# Editing a minibinder against a ricin B lectin domain

How can a small protein cover a surface where aromatic rings, charged side chains and exposed backbone lie side by side? The rings favor nonpolar neighbors, while the polar groups need partners to replace the water they lose. This is the problem posed by the target, a ricin B lectin domain-containing protein from Streptomycetaceae. All structures here are computed, and outcomes reflect predicted interface scores rather than measured affinities.

Target sequence: MAFLTPPIAAQAAAPEPVYWSFSNNTFYPNQCLTGGKTNSAGTASVFMATCTGSSYQKWDWRGEDPTNPSFLELQNKATGLCLATDYKNEDNNAVWASTCEWRPGMRFRYVFNSEPNSGGELMSDFTHPPYGDYAELRPTAAGAVYNGQFDNEWNGTF

Starting binder: MKRFKMIFEGDKIVFVYNESLFSPRVIYRIFKFMKEYFPDGFEMTEEEFREFLKEHGKEDILKN

Predicted starting complex, target first:
Amino acid sequence: MAFLTPPIAAQAAAPEPVYWSFSNNTFYPNQCLTGGKTNSAGTASVFMATCTGSSYQKWDWRGEDPTNPSFLELQNKATGLCLATDYKNEDNNAVWASTCEWRPGMRFRYVFNSEPNSGGELMSDFTHPPYGDYAELRPTAAGAVYNGQFDNEWNGTF
Amino acid sequence: MKRFKMIFEGDKIVFVYNESLFSPRVIYRIFKFMKEYFPDGFEMTEEEFREFLKEHGKEDILKN
Repeated sequence: MAFLTPPIAAQAAAPEPVYWSFSNNTFYPNQCLTGGKTNSAGTASVFMATCTGSSYQKWDWRGEDPTNPSFLELQNKATGLCLATDYKNEDNNAVWASTCEWRPGMRFRYVFNSEPNSGGELMSDFTHPPYGDYAELRPTAAGAVYNGQFDNEWNGTF
Repeated sequence: MKRFKMIFEGDKIVFVYNESLFSPRVIYRIFKFMKEYFPDGFEMTEEEFREFLKEHGKEDILKN
């Protein structure tokens, strides 16, 4: 409960963040994965919005995962909240952002596709039985983001 | 045996074939290092790639 923090001068430096943006042009040109402002419950919505370079559209890969394949948290630059999902055996699991916790619903990876003119995949740390592989993030035409279906139109950039 | 290929356009990665499935954090480090020697990208075996890193003292970039 109560604890002493080390003096600032003694604290080990965190690794320098490398911010990624994840665009997806499936429905509209130039749409990026975006976290909203932190609400009174300490969480934020996640949605697609026009890519502007906003800190709300920048995400840092965080954590340590010794497994293979390795899945890491995605922490929003603006809010410090981590991307989160329900991970039920469903096509439309909710996606939001909340306080970073080391759990399957907060671990993701980005995989570049090996096909010309194709994007990549934002995979979550659980398998979805219809695919026999990891469930993936997918936008809708309305700009919502769900988890549970295949989508290879993501473009991760930094 | 395993193949590893990346294509770069400026400061962007536009293609990755990676049988070892390096994490995004590792892919970023590989890009930043390899671009200095191969501005447009590279294709080689993983054995050749690891030897290239070893020759340059950069094997540590593969740690997650």

The 64-residue binder starts with its second strand against target F112, S114 and E115, and its first helix against target V18, W20, W61 and F158. Each candidate modifies the working design, the best so far. Target residues are always labelled as such; all others belong to the binder.

## Candidate 1

Q: What does the loop edit F22->D do?

A: It ranks lower and is dropped. F22 only grazes target R109, whereas D22 forms a salt bridge with it. Elsewhere, E9 and V14 gain hydrogen bonds to target N117, and Y17 loses its packing on target S114. A new salt bridge does not guarantee a better interface.

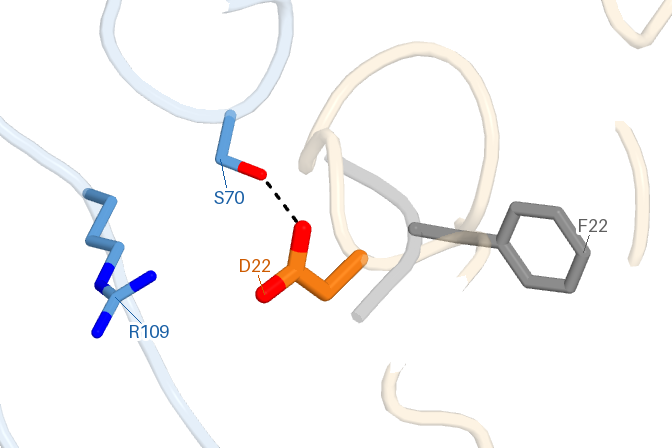
F22->D near target S70 and R109, with the old side chain gray, the new one orange and target residues blue. Only one of the repeated predictions is pictured each time, with dashes for its possible hydrogen bonds; the discussion ignores those that don't recur across predictions.

## Candidate 2

Q: How does Y17->K, in the second strand, fare?

A: Predicted affinity is higher, and K17 enters the working design. Tyrosine packs against target S114, which lysine only brushes, while S23 gains packing on target S70. A positive charge may suit the nearby target E115, though the contacts at this stage do not establish that.

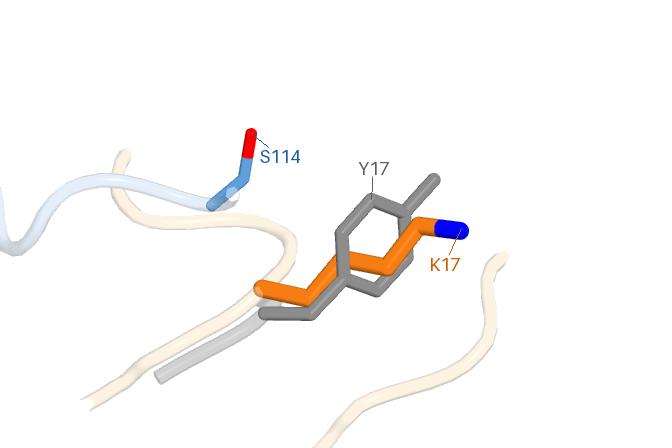
Y17->K beside target S114.

## Candidate 3

Q: What follows from I13->Y + F15->Y + N64->Y?

A: The candidate ranks far lower and is discarded. In the working design, strand residue I13 rests on target F112 and F158, F15 lies along target N113 to E115, and terminal N64 hydrogen-bonds to the backbone of target P69. The edited binder cannot be placed reliably, so no single tyrosine can be blamed.

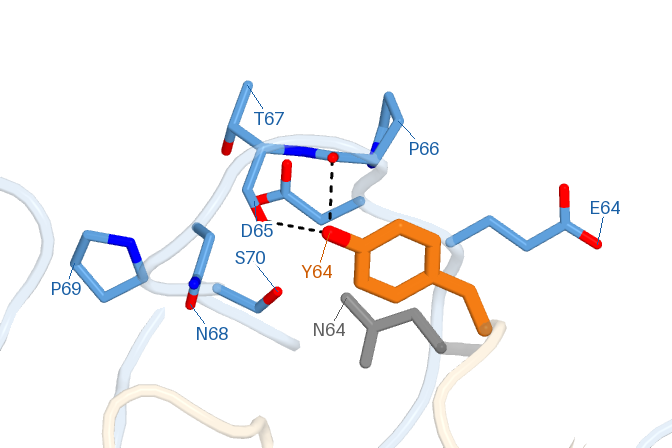
N64->Y with the target stretch from E64 to S70.

## Candidate 4

Q: What is the effect of S23->A + Y28->F?

A: The pair is predicted to destabilize the complex greatly and is not kept. Beforehand, loop residue S23 sits against target S70, and helix residue Y28 against target V18 and F158. Each edit removes a hydroxyl group, but without a dependable model of the new complex, it is unclear which loss matters.

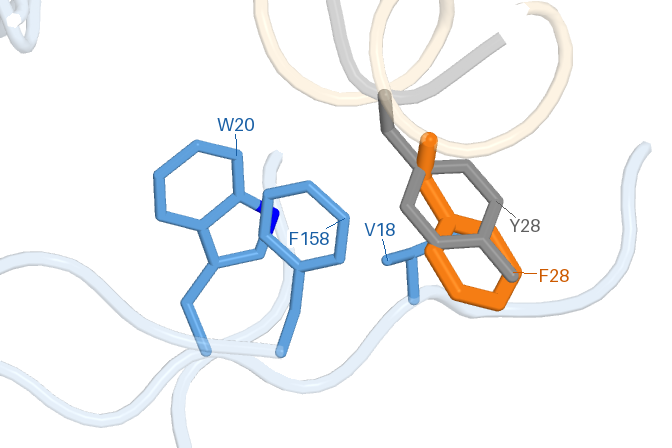
Y28->F with target V18, W20 and F158.

## Candidate 5

Q: Where does F15->R + L21->D rank?

A: It ranks higher, and both edits are carried forward. On the strand, F15 covers target N113, S114 and E115, while R15 covers target S114, E115 and P116. In the loop, L21 has no stable partner, but D21 makes a backbone hydrogen bond to target S70. Target R109 also gains a salt bridge from E19 and a backbone hydrogen bond from S20. Better polar pairing may explain the gain, though neither edit is tested alone.

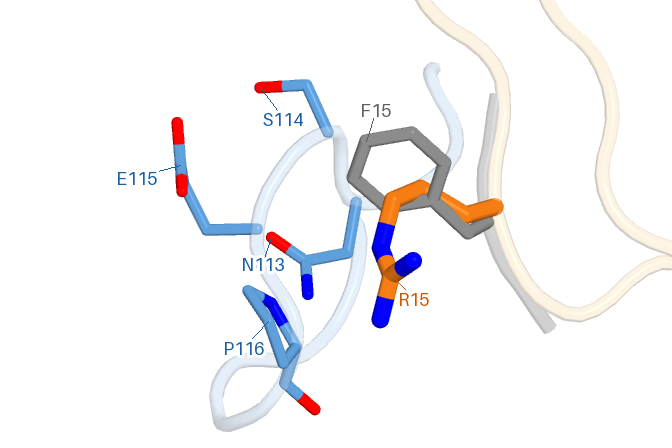
F15->R alongside target N113, S114, E115 and P116.

## Candidate 6

Q: What happens with F22->D + S23->Q + Y28->A?

A: Predicted affinity is much lower, so the working design stands. D22 loses the marginal contacts of F22, and Q23 only skims target S70 and L72, where serine fits closely. A28 still meets target V18 and F158 and adds target W20, but a methyl group offers far less surface than a ring. Although the helix gains other contacts, R15 leaves target S114 to P116, suggesting a shift at the strand's expense.

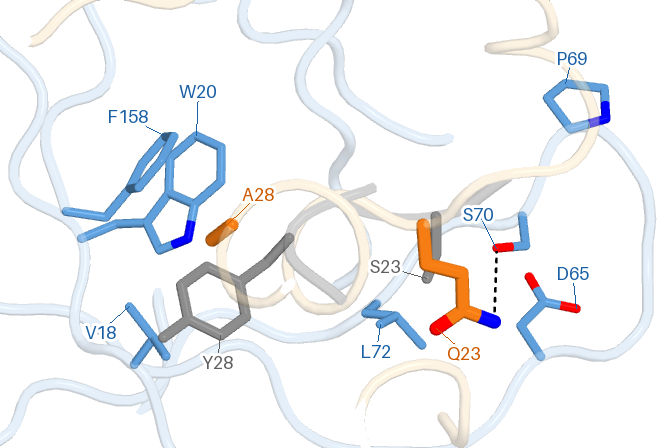
Y28->A and S23->Q with target residues including V18, W20, S70, L72 and F158.

## Candidate 7

Q: How does the loop edit F22->R compare?

A: The ranking is essentially unchanged, and F22 stays. Both side chains make only glancing contact with target S70 and R109. D21 gains a salt bridge to target R109 as S20 loses its backbone hydrogen bond there, changes that may offset each other.

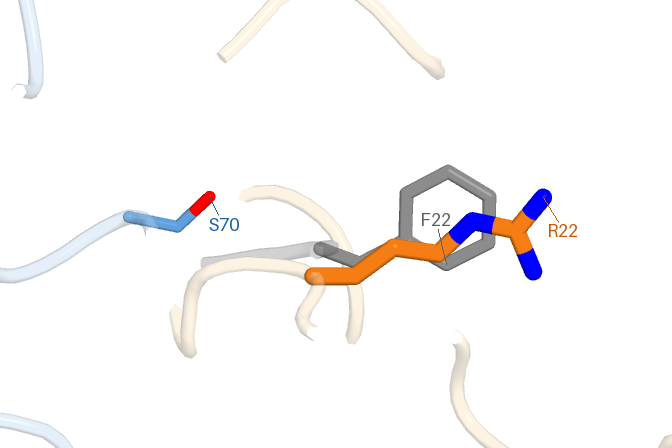
F22->R near target S70.

## Candidate 8

Q: What does R15->H do on the strand?

A: It is expected to reduce affinity, so R15 remains. Histidine lies against target S114, E115 and P116 just as arginine does. However, V16 loses its backbone pairing with target N113, K17 leaves target S114, and I27 leaves target F112, while V14 pairs with the backbone of target N117. The shorter, mostly neutral side chain may seat the strand differently.

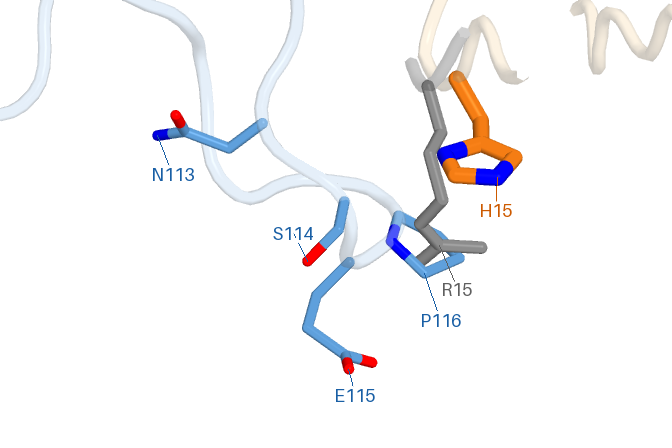
R15->H with target N113 to P116.

## Candidate 9

Q: What comes of R15->K + Y28->Q + N64->D?

A: This candidate is far inferior by the score and is set aside. K15 keeps the charge and hydrogen-bonds to the backbone of target S114, but no longer covers target E115 and P116. Q28 puts a polar amide against nonpolar target V18 and F158. D64 loses the hydrogen bond to target P69, and loop residues D21 and S23 lose their hold on target S70. Any of the edits could contribute.

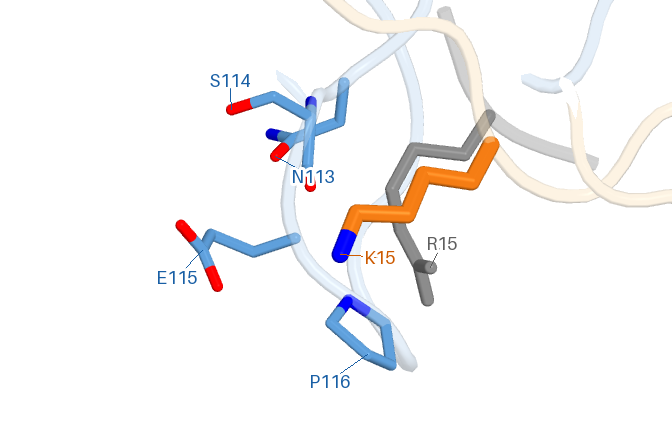
R15->K beside target N113 to P116.

## Candidate 10

Q: How does R15->E + V16->F + S23->N turn out?

A: It is predicted to destabilize the complex severely, and no edit is kept. Of its predecessor's contacts, E15 retains only target P116. F16 still meets target F112 but loses the backbone pairing with target N113, and N23 keeps target L72 but not target S70. E19 and S20 also release target R109, so both strand and loop are disturbed.

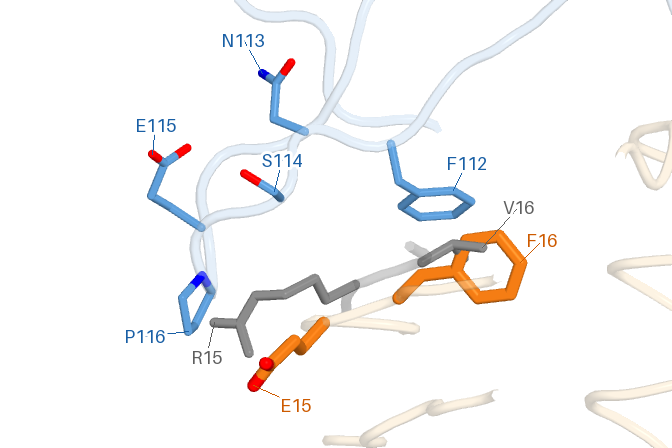
R15->E and V16->F with target F112 to P116.

## Candidate 11

Q: What about R15->E alone?

A: It ranks lower, and arginine stays. Contact again narrows to target P116, plausibly because target E115 repels glutamate. As with histidine, V14 pairs with target N117 while V16 loses target N113 and I27 loses target F112. The salt bridge from E19 to target R109 also goes. The drop is smaller than in candidate 10, suggesting that V16->F, S23->N or both add a cost there.

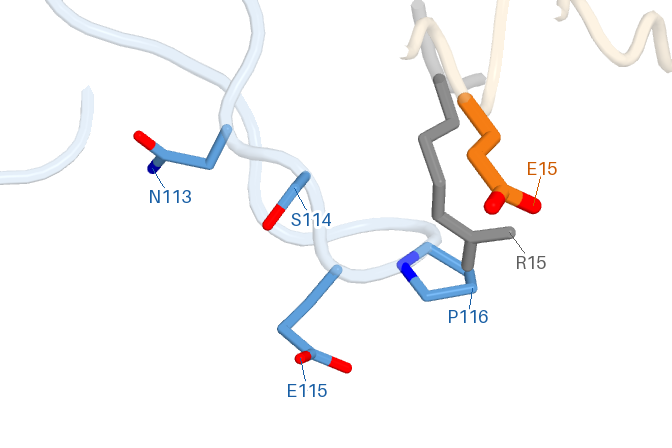
R15->E near target N113 to P116.

## Candidate 12

Q: What is the result of the loop edit D11->N?

A: It ranks about level with the working design and is not adopted. Both acid and amide hardly reach target F158, so the charge at this peripheral position seems to matter little.

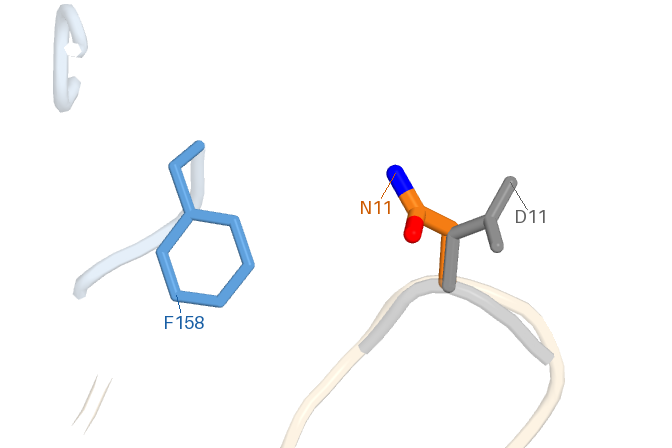
D11->N near target F158.

## Candidate 13

Q: How does V14->N + E19->R + F31->N fare?

A: It is expected to reduce affinity sharply and is rejected. In the working design, strand residue V14 grazes target N113, loop residue E19 pairs with target R109, and helix residue F31 rests on target F158. Repulsion from target R109 and lost aromatic packing are plausible costs, but no trustworthy arrangement emerges to check them against.

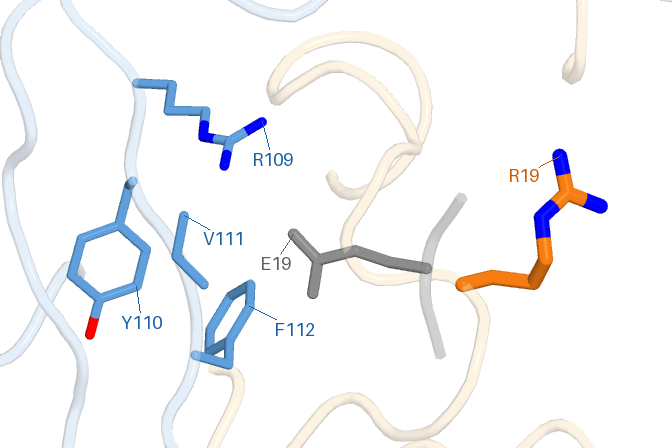
E19->R with target R109 to F112.

## Candidate 14

Q: What does V16->E + E19->Q + S23->A do?

A: It ranks far lower, leaving the working design unchanged. The edits put a charge where V16 meets target F112, neutralize the salt-bridge partner of target R109, and trim the serine beside target S70 and L72. Each could hurt, but the binder's new placement is too uncertain to tell.

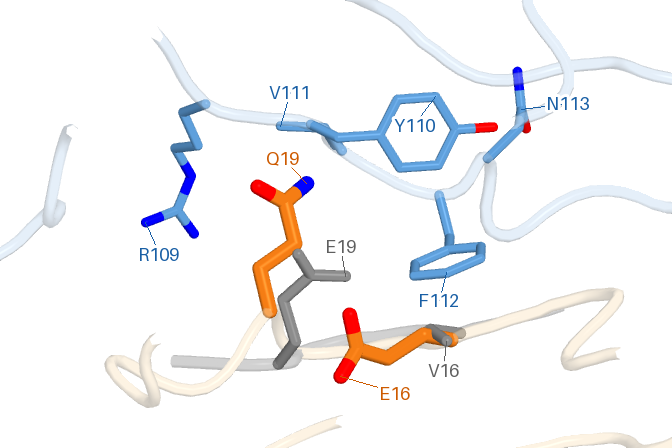
V16->E and E19->Q with target R109 to N113.

## Candidate 15

Q: What follows from V16->L + P24->R + Y28->A?

A: Predicted affinity is far lower, and the edits are dropped. Originally, V16 meets target F112, Y28 covers target V18 and F158, and helix residue P24 nestles among target W20, W61, R109 and Y110. A long, positive arginine probably fits poorly in proline's place, but there is no reliable new complex and the edits are not separated.

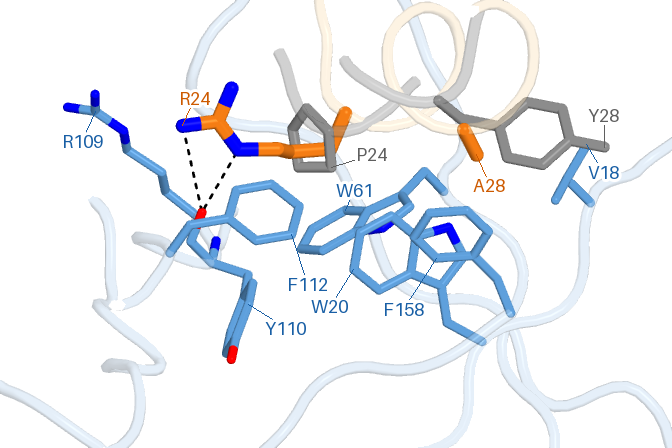
P24->R and Y28->A with target residues including V18, W20, W61, R109 and F158.

## Candidate 16

Q: What happens with F22->W + R29->S + Y37->F?

A: The candidate is superior by the score and becomes the working design. Where F22 only brushes the target, W22 makes a backbone hydrogen bond to target R109, and N64 gains packing on target L72. In the helix, S29 gives up a faint contact with target P15, and position 37 has no lasting contact before or after. The loop may settle more favorably, but no single edit can take the credit.

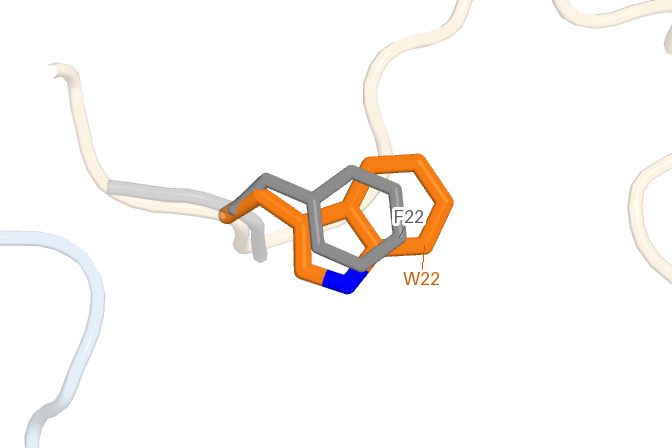
F22->W, with no target residue close enough to be drawn.

## The final design

Candidate 16 is the best overall and ranks far higher than the start. It carries F15->R + Y17->K + L21->D + F22->W + R29->S + Y37->F, and its interface is predicted with confidence.

Final sequence: MKRFKMIFEGDKIVRVKNESDWSPRVIYSIFKFMKEFFPDGFEMTEEEFREFLKEHGKEDILKN

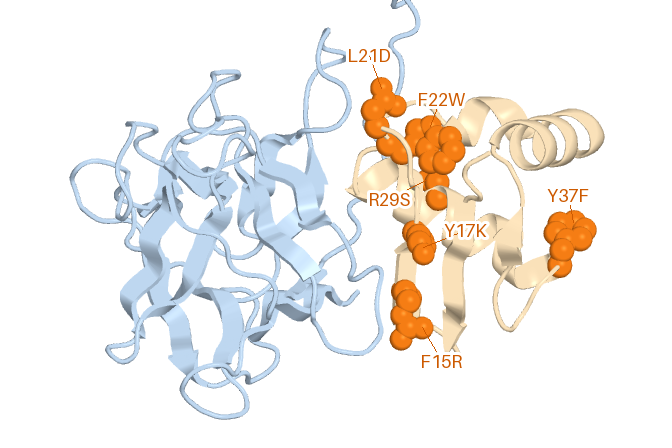
The final complex, with the target pale blue, the binder pale orange and side chains that differ from the start as orange spheres.

## What this target wants

The predictions favor long, positive side chains on the strand near target E115: arginine at 15, and lysine at 17, which forms a salt bridge with it in the final model. Nonpolar I13 and V16 cover target F112, and V16 pairs with the backbone of target N113.

In the loop, they favor backbone hydrogen bonds from S20 and W22 to target R109 and from D21 to target S70, with a small serine at 23. In the helix, compact P24 meets target W20 and W61, R25 bonds to the backbone of target W61, I27 covers target F112, and aromatic Y28 and F31 cover target F158. Terminal N64 bonds to the backbone of target P69. Support for these loop, helix and terminal residues comes from modelled contacts and combined edits only.

The predictions argue against histidine or glutamate at 15 and aspartate at 22. They also advise caution at V16, E19, S23, Y28 and N64, since every combination that changes one of them ranks far lower.